Designing a minibinder against cytochrome c

The target is cytochrome c from a Rhodothermaceae bacterium.

Target sequence: MVFRPAPIGCMSGMLAIMLWLALPSSTIAQTASADGEALYLTRCGSCHQADGEGITGVFPPLNEIDWVTGDKGRLIRIVLDGVMGEMQVGNTVYSGAMPPWKTFLGDQEMAALLTYIRTTWDNDASAVTENEVMLVRKATSDRTQAWTAEELADEANQGIPGSFGFFLSPSDTTGSN

Starting binder sequence: DDDEEDERAIRAFLRNFEIMQEEIAAKGLDPAELRWMREFLRFMFENFQRFIRRRRRRRRRRQ

Backbone model:
């Protein structure tokens, strides 16, 4: 399959030969890695649906769900290595397997994707940074199995590695910039 | 209804299964990664079939 960027005509129209309405601005704003919605729809939407409501009893919802809006590190782990087995989501128990994405999505793409999921629909959680994804990926690089909900309940499998959670929250740390 | 829900779930599952196969083909995994991903996809498929069969059996028992 040949994937094409925007048609040449589209780029030419934007440039209009001498217009300073520059491609650089569009390039910065556009990066496919920054388009979390597009990544969601093409990678996750078949199961979790465009509205994030899933399919009741089969594929869990992502809208207003603690697994999504709660601990970022736990969510990053789920998408990197996948999850299998029984999992309580809202008031419903789901059982199945979600595939791992660590081999197919880089840190920037994963951050854009997870930020979209955490901030779209009725979700209002904090963004996920590329660095947070990188730190979790590094800490879990030896893993060769999908997660279970029981494993993810263990505090050792939550949070962002290398952050000083007992005295410094992400907001406290970012305040020192 | 329940039959429509099952059909929708099957379509969603098969689409996701197809997406994963396309990703694997495009990425060009090394042999160990490929074996692991194939085993995971097989498990995922078998687990989904079992899930659907169980849902259908439970409905028949209610009748």
């Amino acid at each position: 399959m040949v994937f094409r960027p925007a048609p040449i005509g589209c780029m030419s129209g934007m440039l209009a030969i001498m217009l300073w309405l520059a491609l650089p601005s569009s390039t910065i704003a556009q990066t496919a890695s920054a388009d979390g919605e597009a990544l969601y729809l093409t990678r996750c939407g078949s199961c979790h649906q465009a509205d994030g409501e899933g399919i009741t009893g089969v594929f869990p919802p992502l809208n207003e769900i603690d697994w999504v809006t709660g601990d970022k590190g736990r969510l990053i782990r789920i998408v990197l290595d996948g999850v299998m087995g029984e999992m309580q989501v809202g008031n419903t128990v789901y059982s199945g397997a979600m595939p791992p994405w660590k081999t197919f999505l880089g840190d920037q793409e994963m951050a854009a994707l997870l930020t979209y999921i955490r901030t779209t629909w009725d979700n209002d959680a904090s963004a996920v940074t590329e660095n947070e994804v990188m730190l979790v990926r590094k800490a879990t690089s030896d893993r060769t199995q999908a997660w279970t909900a029981e494993e993810l309940a263990d505090e050792a499998n939550q949070g962002i590695p290398g952050s000083f959670g007992f005295f410094l929250s992400p907001s406290d740390t970012t305040g020192s910039n | 209804d329940d039959d429509e829900e099952d059909e929708r779930a099957i379509r969603a599952f098969l689409r996701n299964f197809e997406i994963m196969q396309e990703e694997i083909a495009a990425k060009g995994l090394d042999p160990a990664e490929l074996r692991w991903m194939r085993e995971f996809l097989r498990f995922m498929f078998e687990n989904f079939q079992r899930f659907i069969r169980r849902r259908r059996r439970r409905r028949r028992r209610r009748q």

Every structure and effect on binding described here is computed by a predictive model, not measured.

The first design changes binder asparagine 47 to phenylalanine, and predicted affinity goes down sharply. Asn47, on the second helix, only grazes target Ser95, Gly96 and Ala97. The variant cannot be placed reliably on the target, so the cause is unclear. The starting sequence remains the baseline, the best design so far, on which each new one is built.

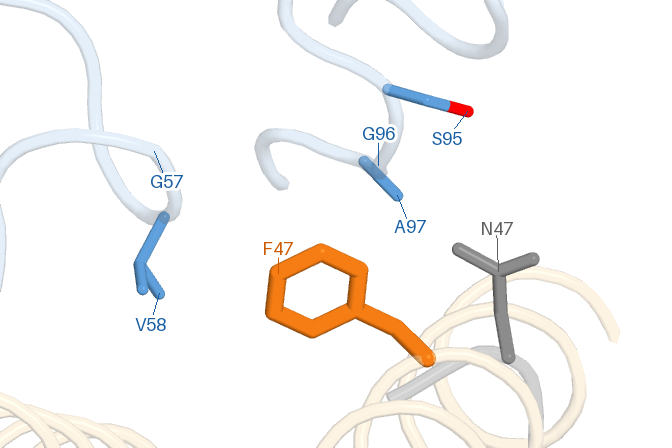
Asparagine 47 to phenylalanine near target Val58 and Ser95, with the old side chain gray, the new one orange and target residues blue. The close-ups each come from a single predicted structure, whose polar contacts are dashed; the description keeps to bonds found in a majority of the models.

The next design combines arginine 8 to leucine, isoleucine 24 to valine and asparagine 47 to histidine. Our model estimates that binding hardly changes. Leu8 and Val24 keep their predecessors' contacts with target Ile55 and Phe104, respectively, and His47 adds a hydrogen bond to the backbone of target Ser95. Gains and losses may cancel, since binder Ala12 leaves target Phe59. None of these mutations is kept.

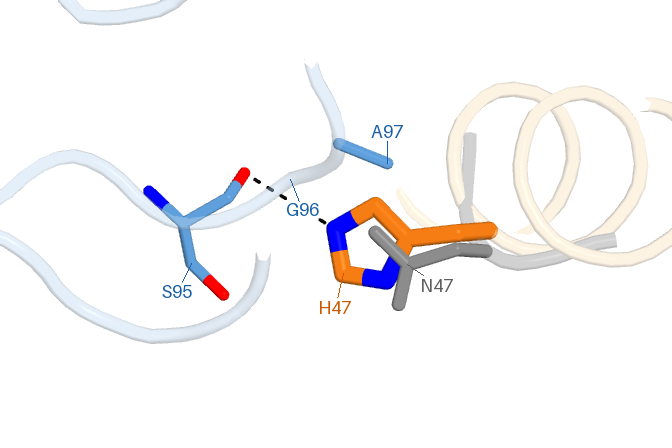
Asparagine 47 to histidine beside target Ser95, Gly96 and Ala97.

Once methionine 37 is mutated to asparagine, affinity is expected to be much lower. Met37, on the second helix, lies against target Pro100 and Phe104, while the variant finds no convincing orientation. In this sequence, that nonpolar contact may help seat the binder. The baseline stands.

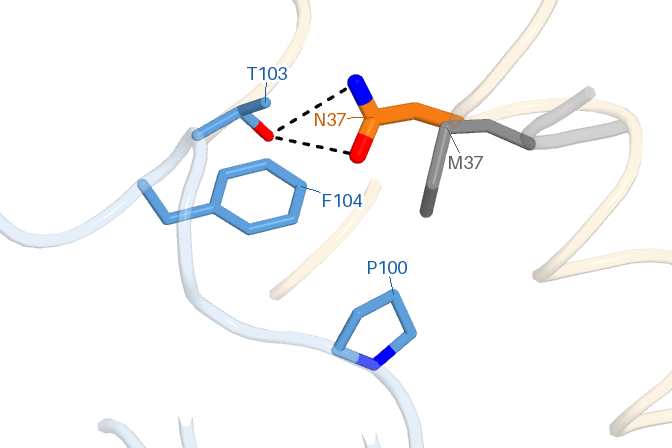
Methionine 37 to asparagine near target Pro100, Thr103 and Phe104.

The predicted affinity of the glutamate 33 to aspartate variant comes out far behind the baseline, so Glu33 stays. This loop residue has no lasting target contact, yet shortening it by one carbon leaves the complex uncertain. The contacts do not explain why.

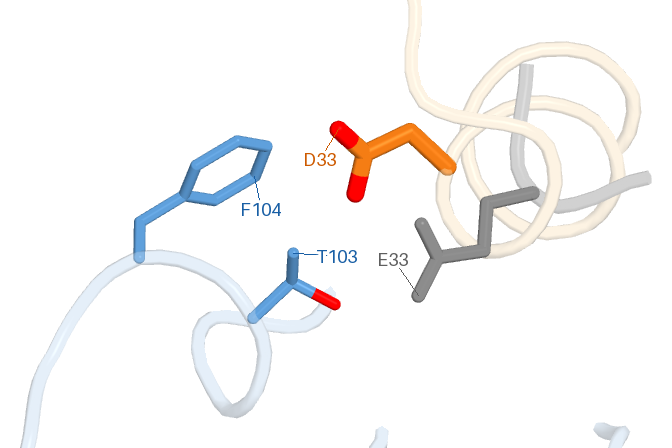
Glutamate 33 to aspartate, overlaid on the earlier pose, near target Thr103 and Phe104.

Our model suggests that lysine 27 to glutamine greatly hinders recognition of the target. Lys27, on the first helix, rests on target Phe104, and its long hydrocarbon stem may suit that ring better than a shorter amide does. The variant gives no dependable structure to check this against, and is dropped.

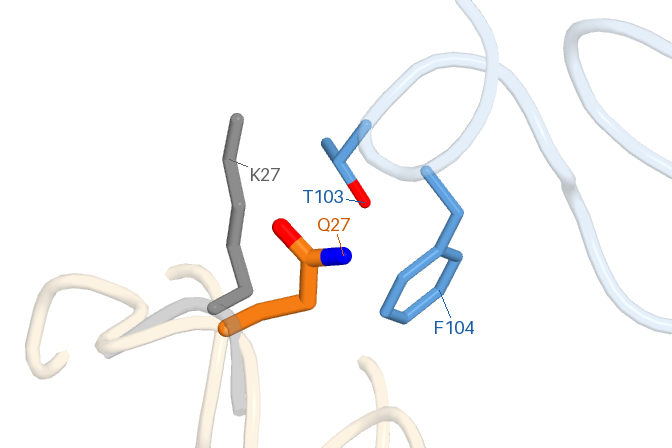
Lysine 27 to glutamine beside target Thr103 and Phe104.

The mutation of asparagine 16 to glutamine is classified by the model as affinity-enhancing. Asn16, on the first helix, touches target Cys47. Gln16 keeps that contact and adds hydrogen bonds to target Ser46 and the backbone of target Arg43. The extra methylene probably brings the amide within reach of these partners. This design becomes the baseline.

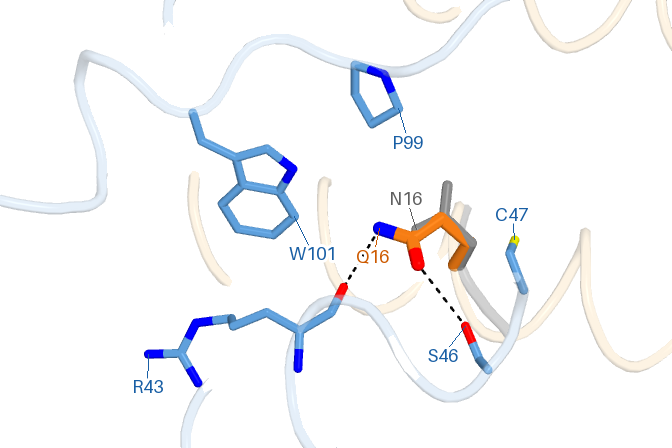
Asparagine 16 to glutamine among target Arg43, Ser46 and Cys47.

Predicted affinity for the alanine 9 to leucine variant falls steeply. Ala9, on the first helix, meets target Val58, whereas the variant has no reliable placement. The space may be too tight for leucine, and alanine is retained.

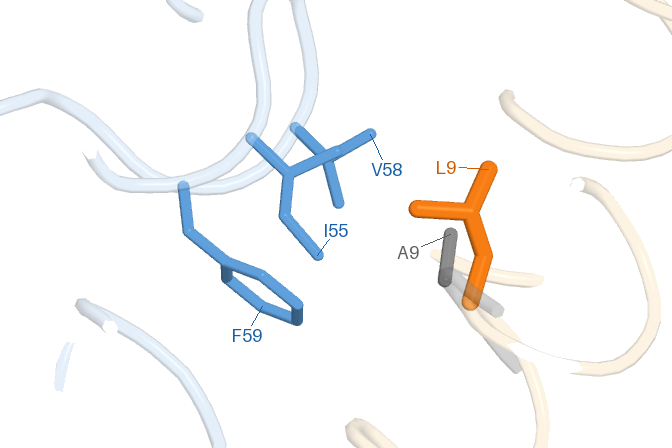
Alanine 9 to leucine near target Ile55, Val58 and Phe59.

Another design joins glutamate 33 to aspartate, asparagine 47 to phenylalanine and phenylalanine 51 to tyrosine. Our model estimates that binding is greatly diminished. The binder shifts, and position 33 gives up a contact it has in this baseline with target Thr103. Phe47 reaches target Val58, which position 51 releases. Binder Gln16 also loses its bond to the backbone of target Arg43. No single mutation can be blamed, and the baseline is unchanged.

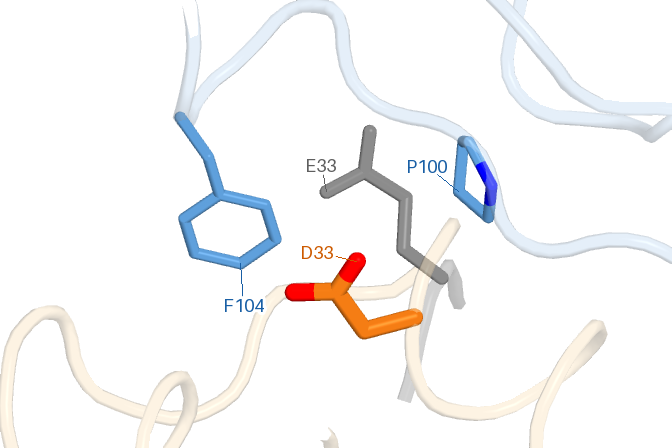
Glutamate 33 to aspartate near target Pro100 and Phe104, with the old binder overlaid on the new pose.

With arginine 55 mutated to tyrosine, affinity is expected to be far lower. Arg55, on the second helix, brushes target Thr56 and Val58, while Tyr55 has no stable partner. The cost may be indirect, as binder Gln16 again loses its backbone hydrogen bond to target Arg43. Arginine stays.

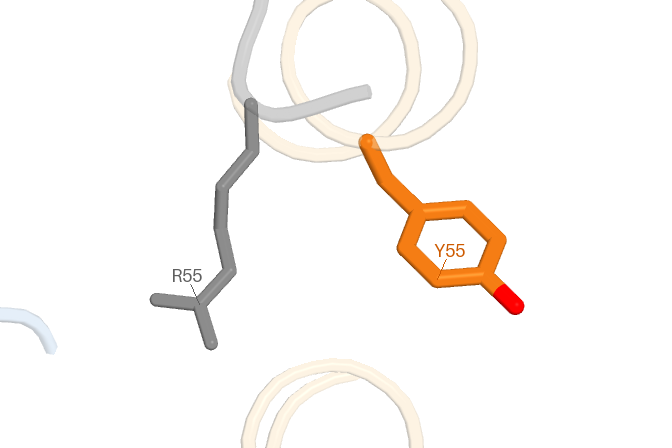
Arginine 55 to tyrosine, with the old binder overlaid on the new pose and no target residue close enough to draw.

The computed affinity of the phenylalanine 40 to methionine variant trails the baseline by a wide margin. Phe40, on the second helix, covers target Ala97 through Pro100, along with Ala146. Met40 reaches only target Met84 and Ala146, suggesting that a flat ring fits the proline-containing stretch better than a flexible chain. Phe40 is kept.

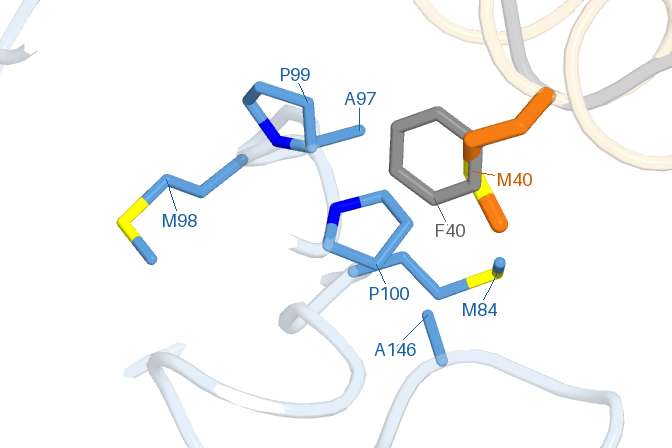
Phenylalanine 40 to methionine among target Met84, Pro99, Pro100 and Ala146.

Our model suggests that isoleucine 24 to tyrosine strongly impairs recognition. Both side chains reach target Phe104 from the first helix, but with tyrosine, binder Met37 loses that same residue and binder Glu23 loses target Trp101. The bulky ring may displace its neighbours, and it is not adopted.

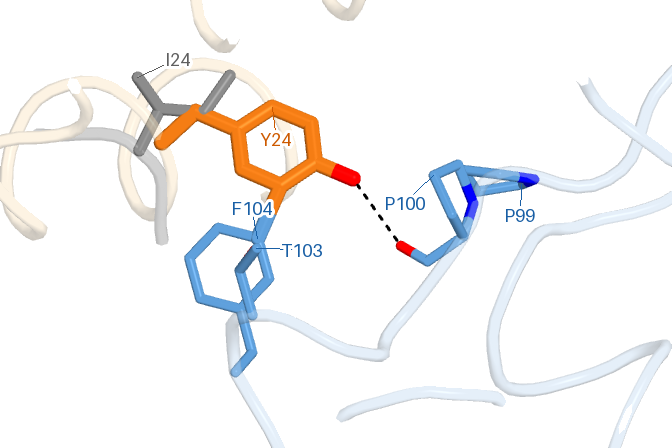
Isoleucine 24 to tyrosine near target Pro100 and Phe104.

The combination of alanine 12 to serine, methionine 37 to arginine and asparagine 47 to aspartate is predicted to be affinity-reducing. Ser12 trades contact with target Phe59 for hydrogen bonds to target Gln49 and the Ser46 backbone. Arg37 trades target Pro100 and Phe104 for a hydrogen bond to target Thr103, while Asp47 remains peripheral. The new bonds may not repay the lost packing. The baseline holds.

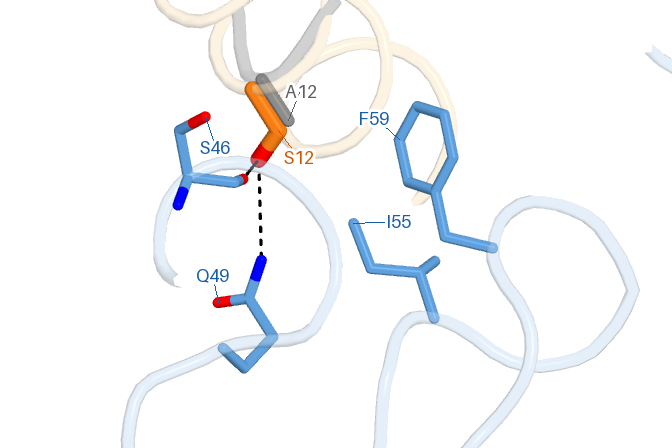
Alanine 12 to serine among target Ser46, Gln49 and Phe59.

Predicted affinity for the alanine 9 to phenylalanine variant drops markedly. Phe9 keeps target Val58 and adds target Ile55, but binder Arg8 loses its own contact with Ile55. As with leucine, crowding is plausible, and Ala9 stays.

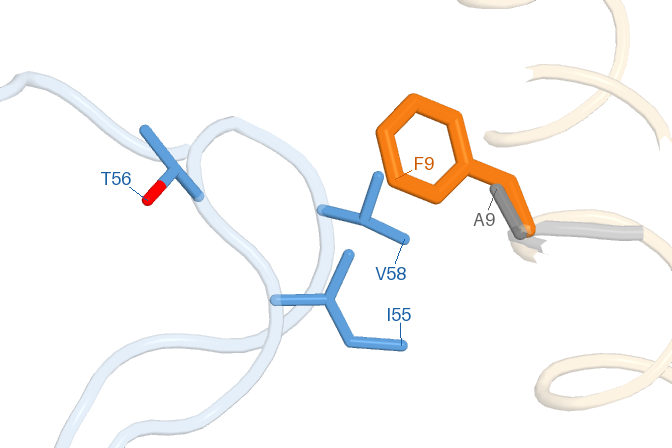
Alanine 9 to phenylalanine near target Ile55 and Val58, with the old binder overlaid on the new pose.

Our model estimates that isoleucine 24 to glycine severely weakens binding, and no trustworthy complex emerges. Glycine removes the side chain that meets target Phe104 and may also loosen the helix. The mutation is discarded.

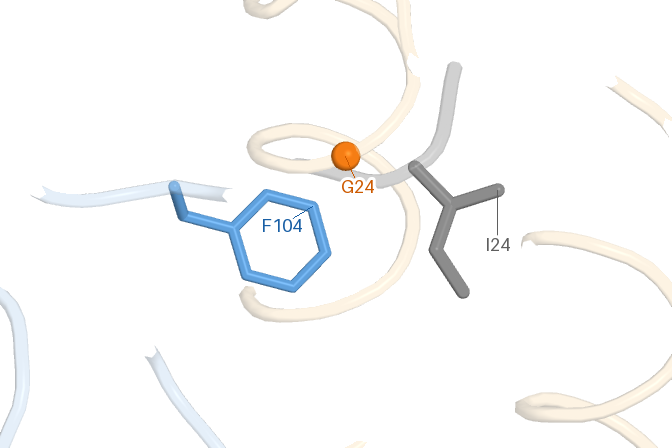
Isoleucine 24 to glycine, overlaid on the earlier pose, beside target Phe104.

Once methionine 37 to asparagine, asparagine 47 to phenylalanine and phenylalanine 51 to tyrosine are all in the sequence, affinity is expected to be higher. Phe47 takes over target Val58 from position 51, and neither Asn37 nor Tyr51 holds a persistent contact. On the first helix, Ala9, Phe13 and Lys27 gain target Ile55, Val58 and Thr103, respectively, while Ile24 leaves target Phe104.

Asn37 and Phe47 each fare very poorly alone in the starting sequence, as does the Phe47 and Tyr51 pair alongside Asp33. Their effects therefore seem to depend on context, and the credit belongs to the combination. All three join Gln16 in the new baseline.

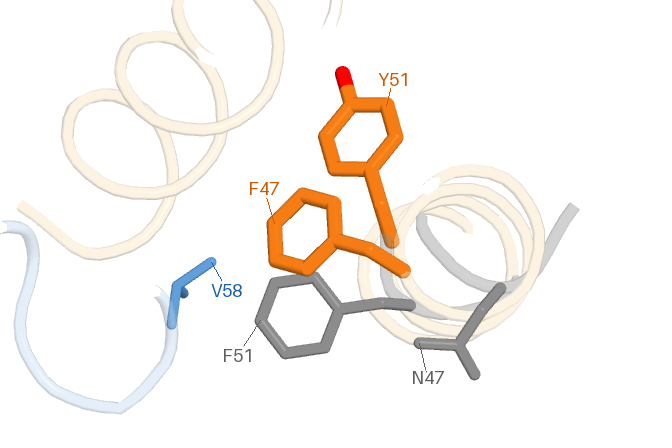
Asparagine 47 to phenylalanine and phenylalanine 51 to tyrosine near target Val58, with the old binder overlaid on the new pose.

A design with arginine 8 to histidine, arginine 15 to alanine and tryptophan 36 to phenylalanine comes out behind this baseline in predicted affinity. His8 keeps target Ile55 and hydrogen-bonds to target Gln49, while Phe36 exchanges target Pro100 for Trp101. Unlike Arg15, Ala15 scarcely reaches target Ser46, and binder Gln16 loses its bond to that serine. These losses may outweigh the gains, and the set is not kept.

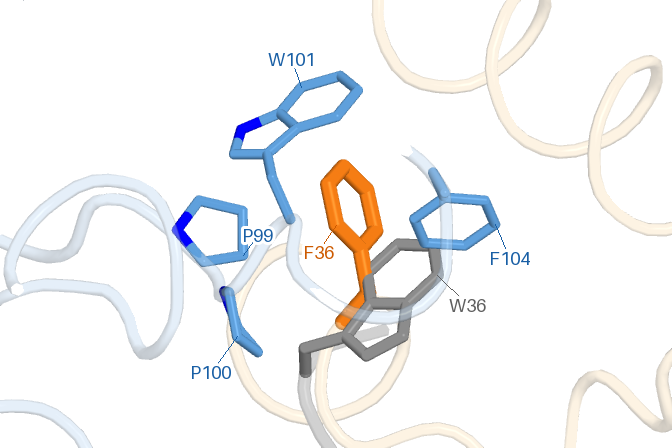
Tryptophan 36 to phenylalanine near target Pro99, Trp101 and Phe104, with the old binder overlaid on the new pose.

Our model suggests that tryptophan 36 to valine greatly hinders recognition. Trp36, on the second helix, spans target Pro99, Pro100 and Phe104, whereas Val36 meets target Met84 and Ala146. Binder Met20 and Glu23 also lose target Trp101, so the large ring probably supports the whole patch. Trp36 remains.

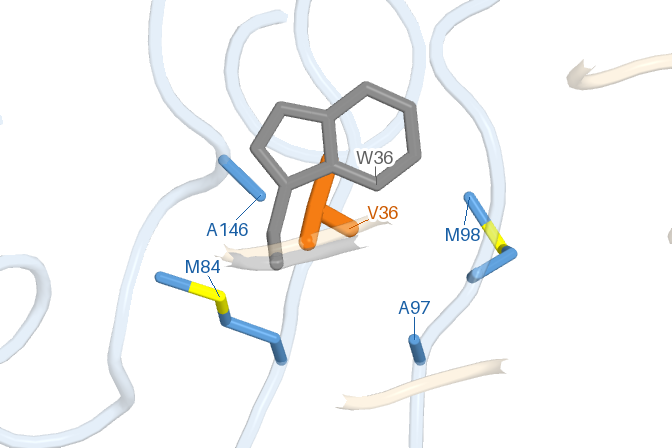
Tryptophan 36 to valine near target Met84 and Ala146, with the old binder overlaid on the new pose.

The best design overall carries Gln16, Asn37, Phe47 and Tyr51. Its interface is modelled with confidence, and it is predicted to bind far better than the starting binder.

Final binder sequence: DDDEEDERAIRAFLRQFEIMQEEIAAKGLDPAELRWNREFLRFMFEFFQRYIRRRRRRRRRRQ

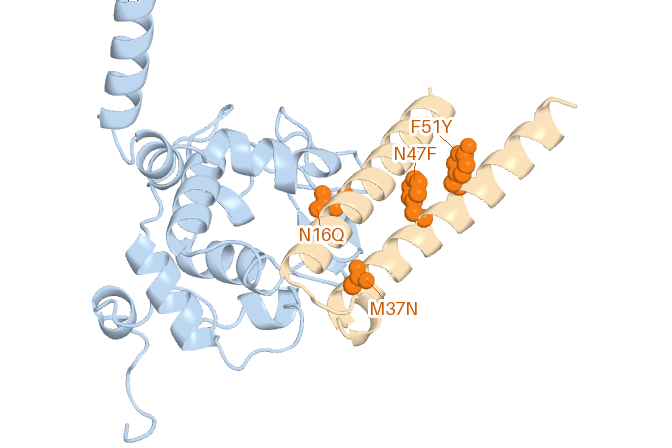
The final complex, with the target pale blue, the binder pale orange and the mutated side chains as orange spheres.

Against this target, the predictions favor a binder that covers two nonpolar patches and adds well-placed polar contacts. Target Pro99, Pro100, Trp101 and Phe104 are met by the binder's aromatic Trp36 and Phe40 and the long side chains of Met20 and Lys27. Target Ile55, Val58 and Phe59 are met by the binder's Arg8, small Ala9 and Ala12, and aromatic Phe13 and Phe47, the last favored only together with Asn37 and Tyr51. Binder Gln16 supplies hydrogen bonds to target Ser46 and the Arg43 backbone, and binder Glu23 forms a salt bridge with that arginine.

The predictions disfavor bulk at binder position 9, loss of the rings at 36 and 40, and either glycine or tyrosine at 24. They also argue against trading nonpolar packing for hydrogen bonds, and against assuming that peripheral binder residues such as Glu33 and Arg55 are free to change.